# Designing a nanobody against a DUF6922 protein

Our target was a DUF6922 domain-containing protein from Puia dinghuensis, possibly just one domain of it. The binder was a nanobody of 113 residues.

Target sequence: MKNTLSPKNEAKSENPNLPPRLFWEFIYEKMKWQTGYETVIERVLDRGNDHEIEELIRFYGWDKVLMVLKDRPIYLMDHCIERACKLFGINKEDTVCYKRKVERGHGWL

Starting nanobody: EVQLVESGGGVVQPGGSLRLSCVASRITYISFTMAWYRQTPGNQRDWLATILLSGIYGYADSVKGRFTVSRDNAKNTVYLQMNSLRPEDTALYYCRDNRRDYWGQGTLVTVSS

Computed backbone of the complex, before any changes:
């Protein structure tokens, strides 16, 4: 069992309080917050402010956001990787998104 | 400039409890993200827990169920309640403002068996 978890969570009766500006290419009112969590988490970790990141963690929970950061092939800007890893207490070298940048010959600072 | 000051360390027997405190030097200072770390000689600092402004928190697996982080924003203070302490919990304990990258000077916890 590798990285293909499909979370069948208890239904969330609410939408997260996240602004439509983060999701400009989607029809906001039709967003699938439960099944599309990986995209939402990637977007907020990469483009969200501190309050939006807190709302992200409130809605999905600490462990799900951490799992996506660590184990999913998302893309984040370098400073966003560092910010998120500090928050969750992990090393950026242990994240899939950082390893992908190194493998692309991006280098590191 | 903000200074973080840890307190509450000491010597305790295995199975005992301690409560650490971390106080920011300015009453108007409110850190969005505070964390606890510990360090043994010759090793890197290990993350233990993070707490956000609203009280959302997370823990390292090594301390889940034994340690509880909390905060009192009115007192500008973060706490680490440590229960069921073990000899391997012996370390220098630090608090950190993760956003501003400020560290306290640390408070020593010794669990003697």
């Amino acid at each position: 069992m590798k990285n293909t978890l499909s979370p069948k969570n208890e239904a969330k009766s609410e939408n997260p309080n996240l602004p439509p500006r983060l999701f400009w290419e989607f029809i906001y009112e039709k967003m699938k917050w439960q099944t599309g969590y990986e995209t939402v988490i990637e977007r907020v970790l990469d483009r969200g402010n501190d309050h939006e990141i807190e709302e992200l963690i409130r809605f999905y929970g600490w462990d799900k956001v951490l799992m996506v950061l660590k184990d999913r092939p998302i893309y984040l800007m370098d400073h966003c990787i560092e910010r998120a890893c500090k928050l969750f207490g992990i090393n950026k070298e242990d994240t899939v998104c950082y390893k992908r940048k190194v493998e692309r010959g991006h280098g590191w600072l | 400039e903000v200074q973080l000051v840890e307190s509450g360390g000491g010597v305790v027997q295995p199975g005992g409890s301690l409560r650490l405190s971390c106080v920011a030097s300015r009453i108007t200072y409110i850190s969005f993200t505070m964390a606890w770390y510990r360090q043994t000689p010759g090793n890197q600092r290990d993350w233990l827990a993070t707490i956000l402004l609203s009280g959302i928190y997370g823990y390292a697996d090594s301390v889940k169920g034994r340690f509880t982080v909390s905060r009192d924003n009115a007192k500008n203070t973060v706490y680490l309640q440590m229960n069921s302490l073990r000899p391997e919990d012996t370390a220098l304990y630090y608090c950190r403002d993760n956003r501003r990258d400020y560290w306290g000077q640390g408070t020593l916890v010794t669990v003697s068996s």

The site was largely helical. The target offered charged groups in Asp50, Glu54, Arg58 and Lys86, beside a greasier patch of Trp62, Leu87 and Phe88, followed by Gly89 in a loop. The nanobody met it with all three CDR loops and its framework residue Trp47. Numbering runs sequentially along each chain, without an antibody scheme.

Every structure and outcome here came from a prediction model, and none was measured in a lab. Each round changed the baseline, meaning the best design up to then, and all swaps were in the nanobody.

## Round 1: Thr50Ile and Ser54Phe

We began in CDR2 with Thr50Ile and Ser54Phe. Thr50 lay against the target's Trp62 and hydrogen-bonded to the backbone of its Leu87, while Ser54 bonded to its Glu54. The pair ranked far lower than the baseline, with no reliable binding pose. Both swaps replaced a small hydroxyl-bearing residue with a larger, greasy one, and either could have been responsible.

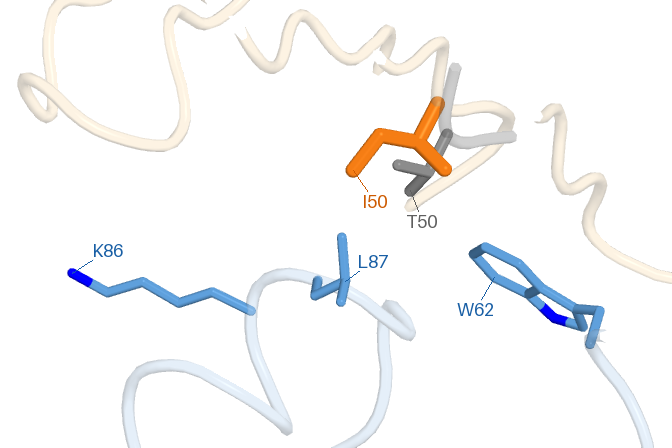
Thr50Ile is shown with the old side chain in gray, the new one in orange and the target's Trp62, Lys86 and Leu87 in blue. In every panel, a dashed line is a polar contact in that particular model; the text counts only contacts that most of the models share.

## Round 2: Arg99Tyr

In CDR3, Arg99Tyr replaced a residue that rested on the target's Asp50 and formed a salt bridge with it. Predicted affinity fell. Tyrosine only grazed Asp50, although the nanobody's Asn98 picked up packing against the target's Lys86. The likely cost was the charge pair, which a neutral ring could not supply.

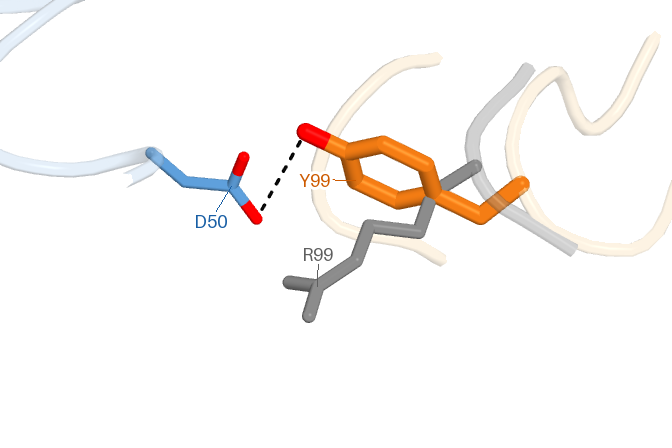
Arg99Tyr appears with the target's Asp50.

## Round 3: Leu52Gln

Leu52, in CDR2, spanned the target's Glu54 and Leu87. With Leu52Gln, the modelled interaction got much weaker, and the model could not place the nanobody with confidence. Glutamine is similar in size but polar, so this spot probably depended on hydrophobic contact.

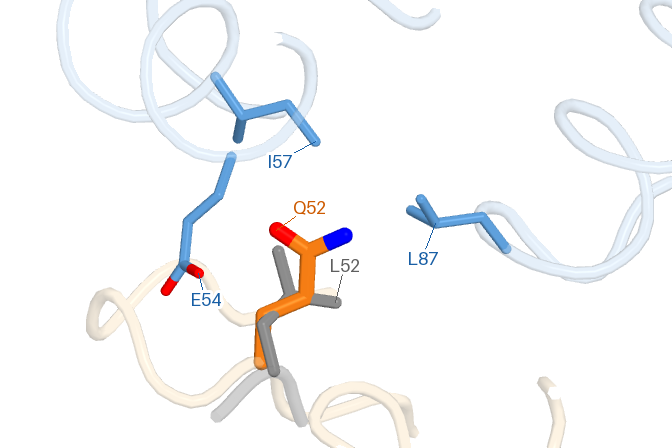
Leu52Gln is laid onto the baseline's pose, near the target's Glu54, Ile57 and Leu87.

## Round 4: Phe32His

Phe32His changed a CDR1 ring that leaned on the target's Asp50 and Glu54. The variant scored about level with the baseline and was not adopted. Histidine kept both contacts and added a hydrogen bond to Glu54, while the nanobody's Thr50 gained packing on the target's Leu87. One flat ring could apparently stand in for another, with no net reward for the extra bond.

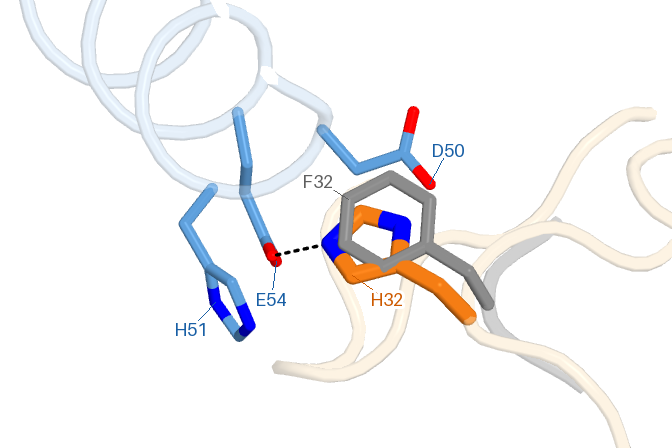
Phe32His is drawn beside the target's Asp50, His51 and Glu54.

## Round 5: Asn98Met

Asn98Met altered a CDR3 residue that hydrogen-bonded to the backbone of the target's Lys86. This swap was predicted to destabilize the complex severely. Methionine lay against Lys86 and bonded to it through its own backbone, but the nanobody's Leu52 lost touch with the target's Leu87. Perhaps the long, flexible chain disturbed the packing nearby.

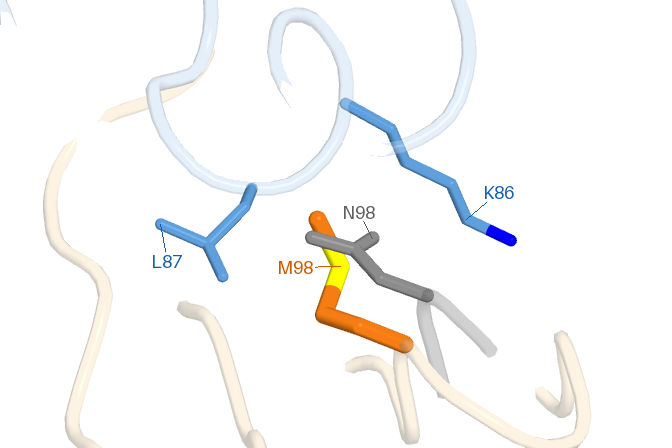
Asn98Met is shown with the target's Lys86 and Leu87.

## Round 6: Thr50Gln and Arg99His

Next came Thr50Gln with Arg99His. The threonine had touched the target's Trp62 and the backbone of its Leu87, and the arginine had paired with its Asp50. Predicted affinity fell sharply, and no dependable pose emerged. Glutamine may have been too long, and histidine is mostly uncharged, but we could not separate their effects.

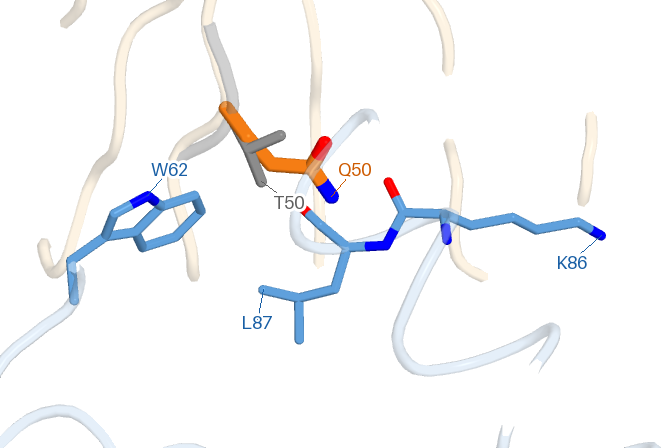
Thr50Gln is overlaid on the baseline's pose, with the target's Trp62, Lys86 and Leu87.

## Round 7: Thr33Ser

Thr33Ser removed a methyl group from a CDR1 residue with no steady target contact. The design ranked higher and became the baseline. Serine just brushed the target's Leu87, and the nanobody's Asn98 now packed against the target's Lys86. The smaller residue may have let its neighbours settle, though these contacts offered little explanation.

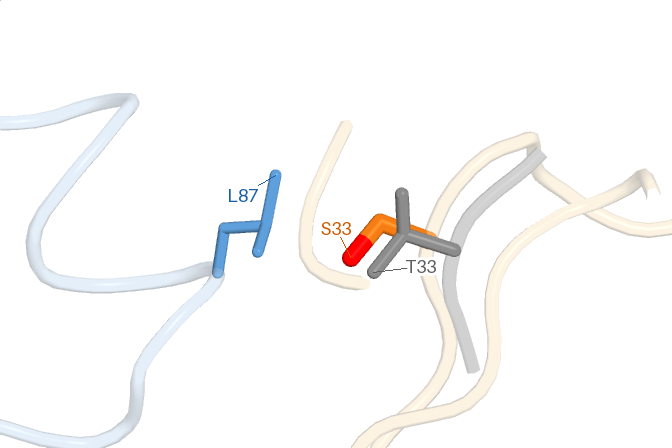
Thr33Ser appears near the target's Leu87.

## Round 8: Ser33Ala

Ser33Ala took the hydroxyl off that serine, which only skimmed the target's Leu87. It scored below the baseline, so serine stayed. Alanine made the same faint contact, but the target's Lys86 lost both its packing with the nanobody's Asn98 and a salt bridge with the nanobody's Asp101. The hydroxyl may have helped position CDR3 indirectly.

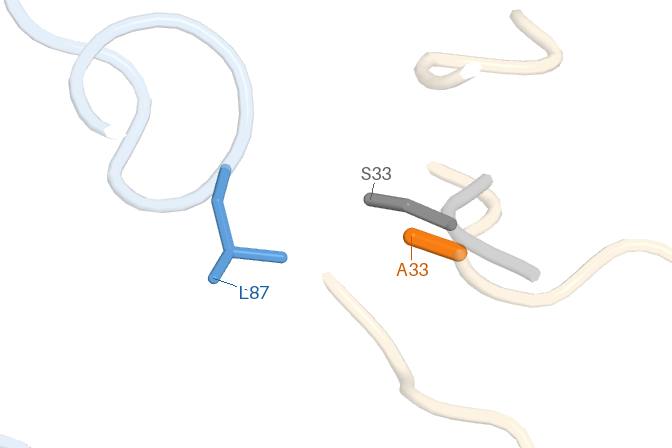
Ser33Ala is drawn with the target's Leu87.

## Round 9: Phe32Arg

Phe32Arg put a positive charge where the ring had covered the target's Asp50 and Glu54. The modelled interaction became far weaker. Arginine did form a salt bridge with Glu54, but it left Asp50, and the nanobody's Thr50 and Ser54 each lost a hydrogen bond. Its framework residues Tyr37 and Trp47 gained bonds to the backbone of the target's Gly89 and Phe88, respectively. This suggested that the binder had shifted, at a cost the new charge pair could not repay.

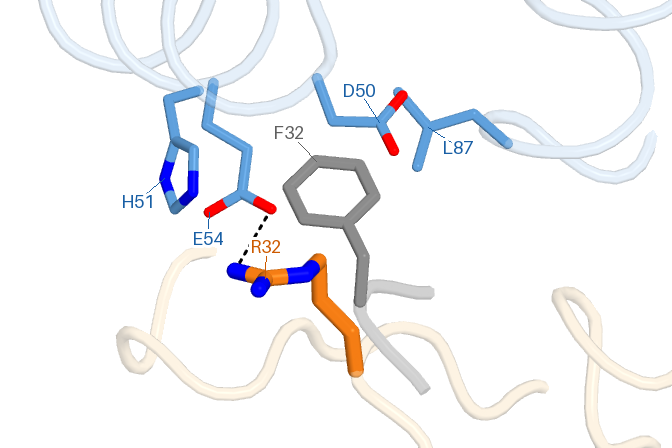
Phe32Arg is shown among the target's Asp50, His51, Glu54 and Leu87.

## Round 10: Ser54Val

Ser54Val changed a CDR2 residue that touched the target's Glu54 and bonded to it through both side chain and backbone. Predicted affinity hardly moved, and the baseline stood. Valine kept the backbone bond and the packing. The nanobody's Gly55 and Ile56 added backbone bonds to Glu54, and Ile56 reached the target's Ile57. The hydroxyl seemed dispensable, perhaps because the loop's backbone compensated.

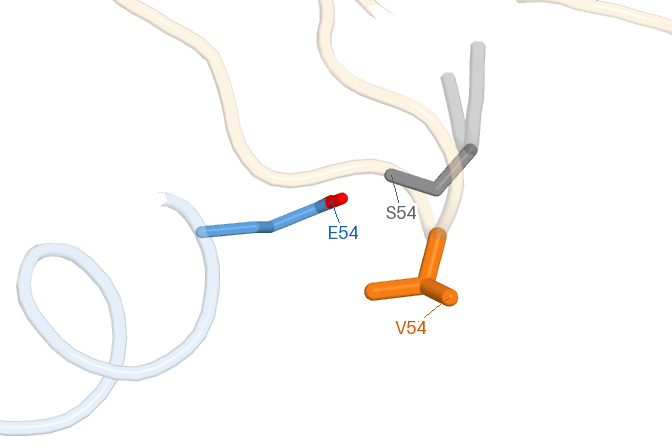
Ser54Val appears beside the target's Glu54.

## Round 11: Gly58Ser and Asp101Trp

Gly58Ser was paired with Asp101Trp. Gly58, in CDR2, made glancing contact with the target's Trp62, and Asp101, in CDR3, formed a salt bridge with its Lys86. The variant scored far below the baseline and had no convincing pose. Trading a charge partner for a bulky ring could have done it, but so could adding a side chain beside Trp62.

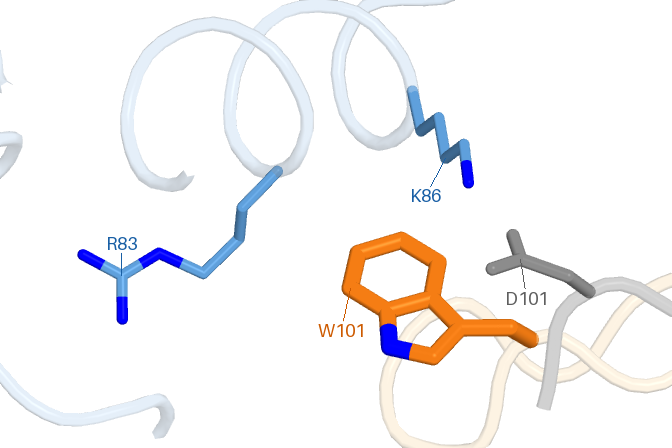
Asp101Trp is drawn with the target's Arg83 and Lys86.

## Round 12: Asn98Leu

Asn98Leu replaced the asparagine that now both packed on the target's Lys86 and bonded to its backbone. The swap was predicted to stabilize the complex and was carried forward. Leucine bonded to Lys86 through its own backbone and packed against both Lys86 and Leu87. The nanobody's Phe32 also reached the target's His51, while its Asp101 lost the salt bridge. Leucine's compact, branched shape probably fitted where methionine had not, though methionine had been tried on an earlier baseline.

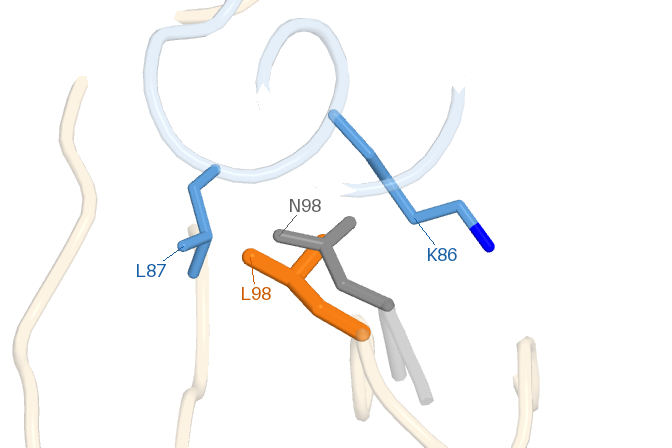
Asn98Leu is shown beside the target's Lys86 and Leu87.

## Round 13: Phe32Leu

Phe32Leu exchanged the ring, by then resting on the target's Asp50, His51 and Glu54, for a branched chain. The design ranked much lower. Leucine scarcely reached Asp50, and the nanobody's Arg99 lost its salt bridge there, although its Leu53 gained a backbone bond to Glu54. Hydrophobicity alone was apparently no substitute for a broad, flat face.

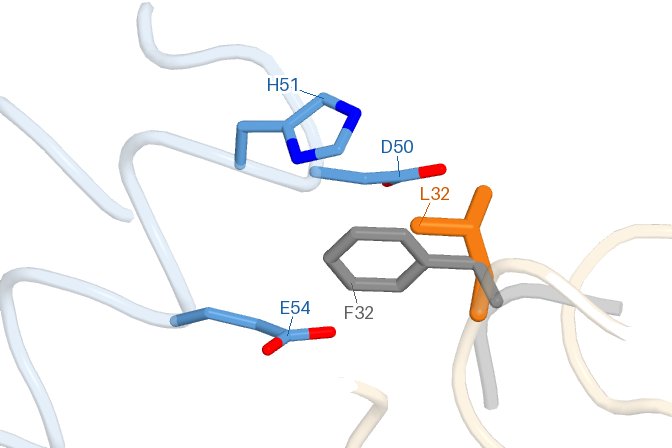
Phe32Leu appears with the target's Asp50, His51 and Glu54.

## Round 14: Leu98Glu

Leu98Glu placed an acid where leucine had packed on the target's Lys86 and Leu87 and made a backbone bond to Lys86. Predicted affinity dropped steeply. Glutamate retained only the packing on Lys86 and formed no salt bridge. The position probably faced the lysine's hydrocarbon stem and the neighbouring leucine, a poor setting for a charge.

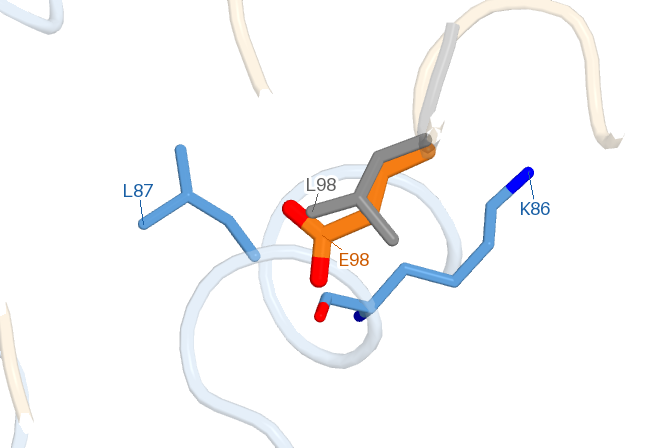
Leu98Glu is drawn near the target's Lys86 and Leu87.

## Round 15: Thr50Asp

Thr50Asp, made alone, changed the residue that sat against the target's Trp62 and bonded to the backbone of its Leu87. The modelled interaction weakened greatly, leaving no trustworthy pose. Aspartate would bring a charge into greasy surroundings and could not donate a hydrogen bond as threonine did. Isoleucine and glutamine had also departed from that small, hydroxyl-bearing shape, though each came with a second swap.

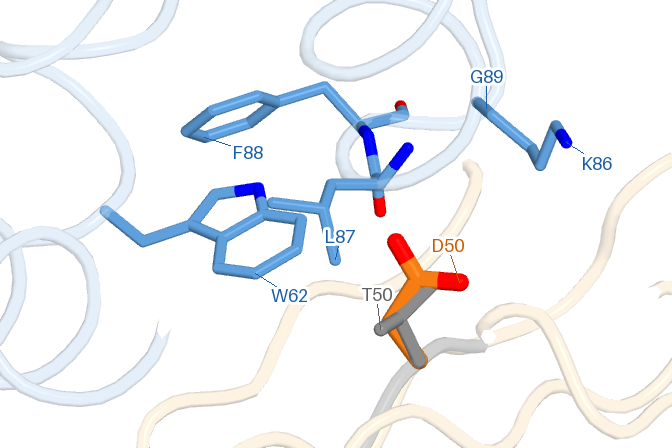
Thr50Asp is laid onto the baseline's pose, with the target's Trp62, Lys86, Leu87, Phe88 and Gly89.

## Round 16: Tyr57Ser and Tyr59Phe

Tyr57Ser and Tyr59Phe came together in CDR2. Tyr57 had only brushed the target's Trp62, and Tyr59 had no steady contact. The pair scored above the baseline, and both swaps were kept. Neither position changed its contacts, but the nanobody's Leu53 gained a backbone bond to the target's Glu54, while its Ile56 stopped packing there. The loop may have adjusted slightly, and we could credit neither swap alone.

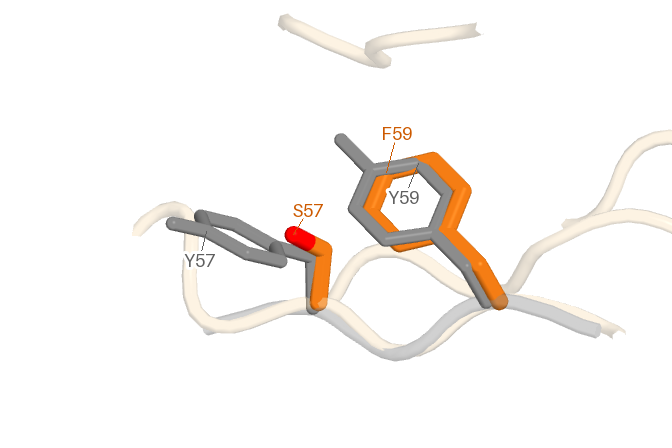
Tyr57Ser and Tyr59Phe are shown, with no target residue close enough to draw.

## Round 17: Tyr29Phe

Tyr29Phe removed a hydroxyl from a CDR1 residue with no lasting target contact. The ranking was essentially unchanged, and the swap was left behind. Phenylalanine also stayed clear of the target, which probably explained the indifference. The nanobody's Leu98 lost its backbone bond to the target's Lys86, and its Arg99 stopped packing on the target's Asp50, without evident cost.

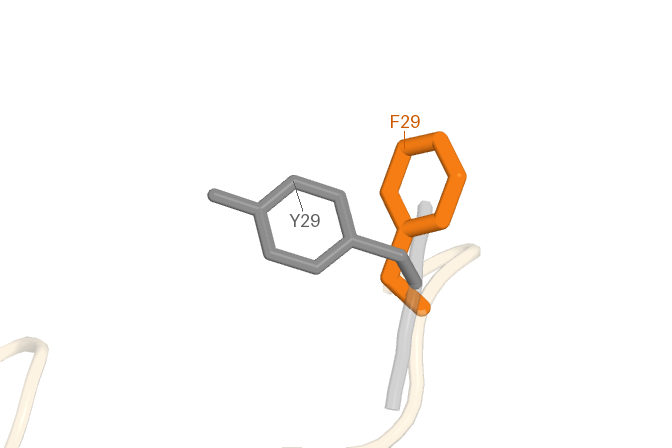
Tyr29Phe is shown, with no target residue within drawing range.

## Round 18: Phe32Trp and Leu53Asp

Phe32Trp was combined with Leu53Asp. Phe32 lay on the target's Asp50 and His51, and Leu53, in CDR2, bonded through its backbone to the target's Glu54. The modelled interaction stayed about as strong, so we kept the baseline. Tryptophan covered the target's Asp50, Glu54 and Leu87 and hydrogen-bonded to Glu54, while the nanobody's Arg99 lost its packing on Asp50. Aspartate preserved the backbone bond but put a like charge near Glu54. Gains and losses may have cancelled, or both swaps may have been neutral.

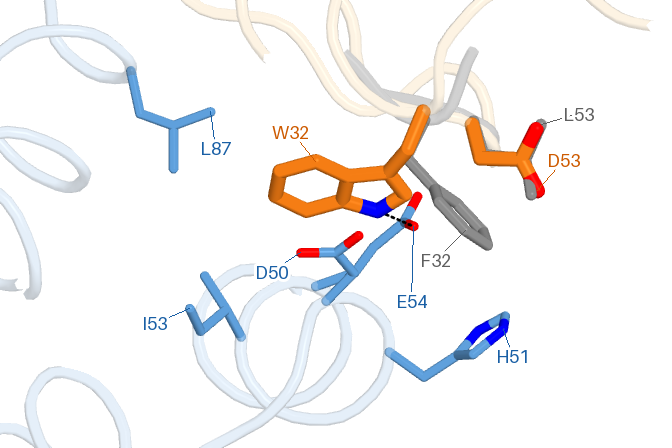
Phe32Trp and Leu53Asp appear with the target's Asp50, His51, Ile53, Glu54 and Leu87.

## Round 19: Phe32Tyr and Asp101Ser

Phe32Tyr was joined by Asp101Ser. The phenylalanine rested on the target's Asp50 and His51, and the aspartate by now only grazed its Lys86. Together they were predicted to destabilize the complex greatly. Tyrosine kept the ring's contacts and bonded to His51, and serine bonded to Lys86. However, the nanobody's Arg96 and Leu98 each lost a contact with Lys86, and its Arg99 lost packing on Asp50. CDR3 seemed to have loosened, though either swap could have caused that.

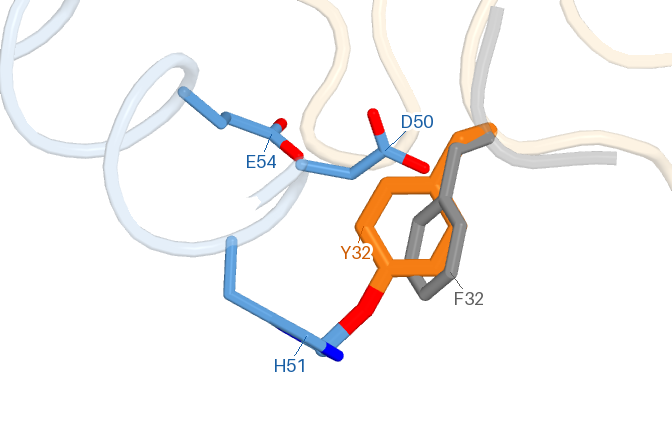
Phe32Tyr is drawn beside the target's Asp50, His51 and Glu54.

## What this target wanted

The best design was the one from round 16, carrying Thr33Ser, Tyr57Ser, Tyr59Phe and Asn98Leu. It ranked far higher than the start, and its predicted interface was confident.

Final nanobody: EVQLVESGGGVVQPGGSLRLSCVASRITYISFSMAWYRQTPGNQRDWLATILLSGISGFADSVKGRFTVSRDNAKNTVYLQMNSLRPEDTALYYCRDLRRDYWGQGTLVTVSS

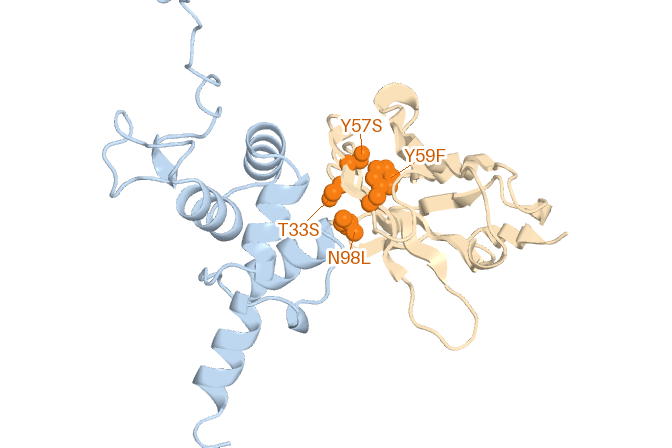
The whole final complex has the target in pale blue, the nanobody in pale orange and the changed side chains as orange spheres.

The predictions favored a mostly hydrophobic core. The nanobody's Leu52 and Leu98 packed on the target's Leu87, and its small, hydroxyl-bearing Thr50 bonded to that residue's backbone beside Trp62. Framework Trp47, never varied, covered the target's Trp62, Phe88 and Gly89.

On the acidic side, they favored the nanobody's Arg99 opposite the target's Asp50, and a flat ring at binder position 32, where histidine matched phenylalanine. The CDR2 backbone held the target's Glu54, with serine or valine equally acceptable at binder position 54. At the margins, serine was preferred at binder position 33, as was the pairing of Ser57 with Phe59.

They disfavored an acid at binder position 50 or 98, methionine at 98, glutamine at 52, tyrosine at 99, and leucine or arginine at 32. A new hydrogen bond or salt bridge was no guarantee of higher predicted affinity, especially when neighbouring residues lost their hold.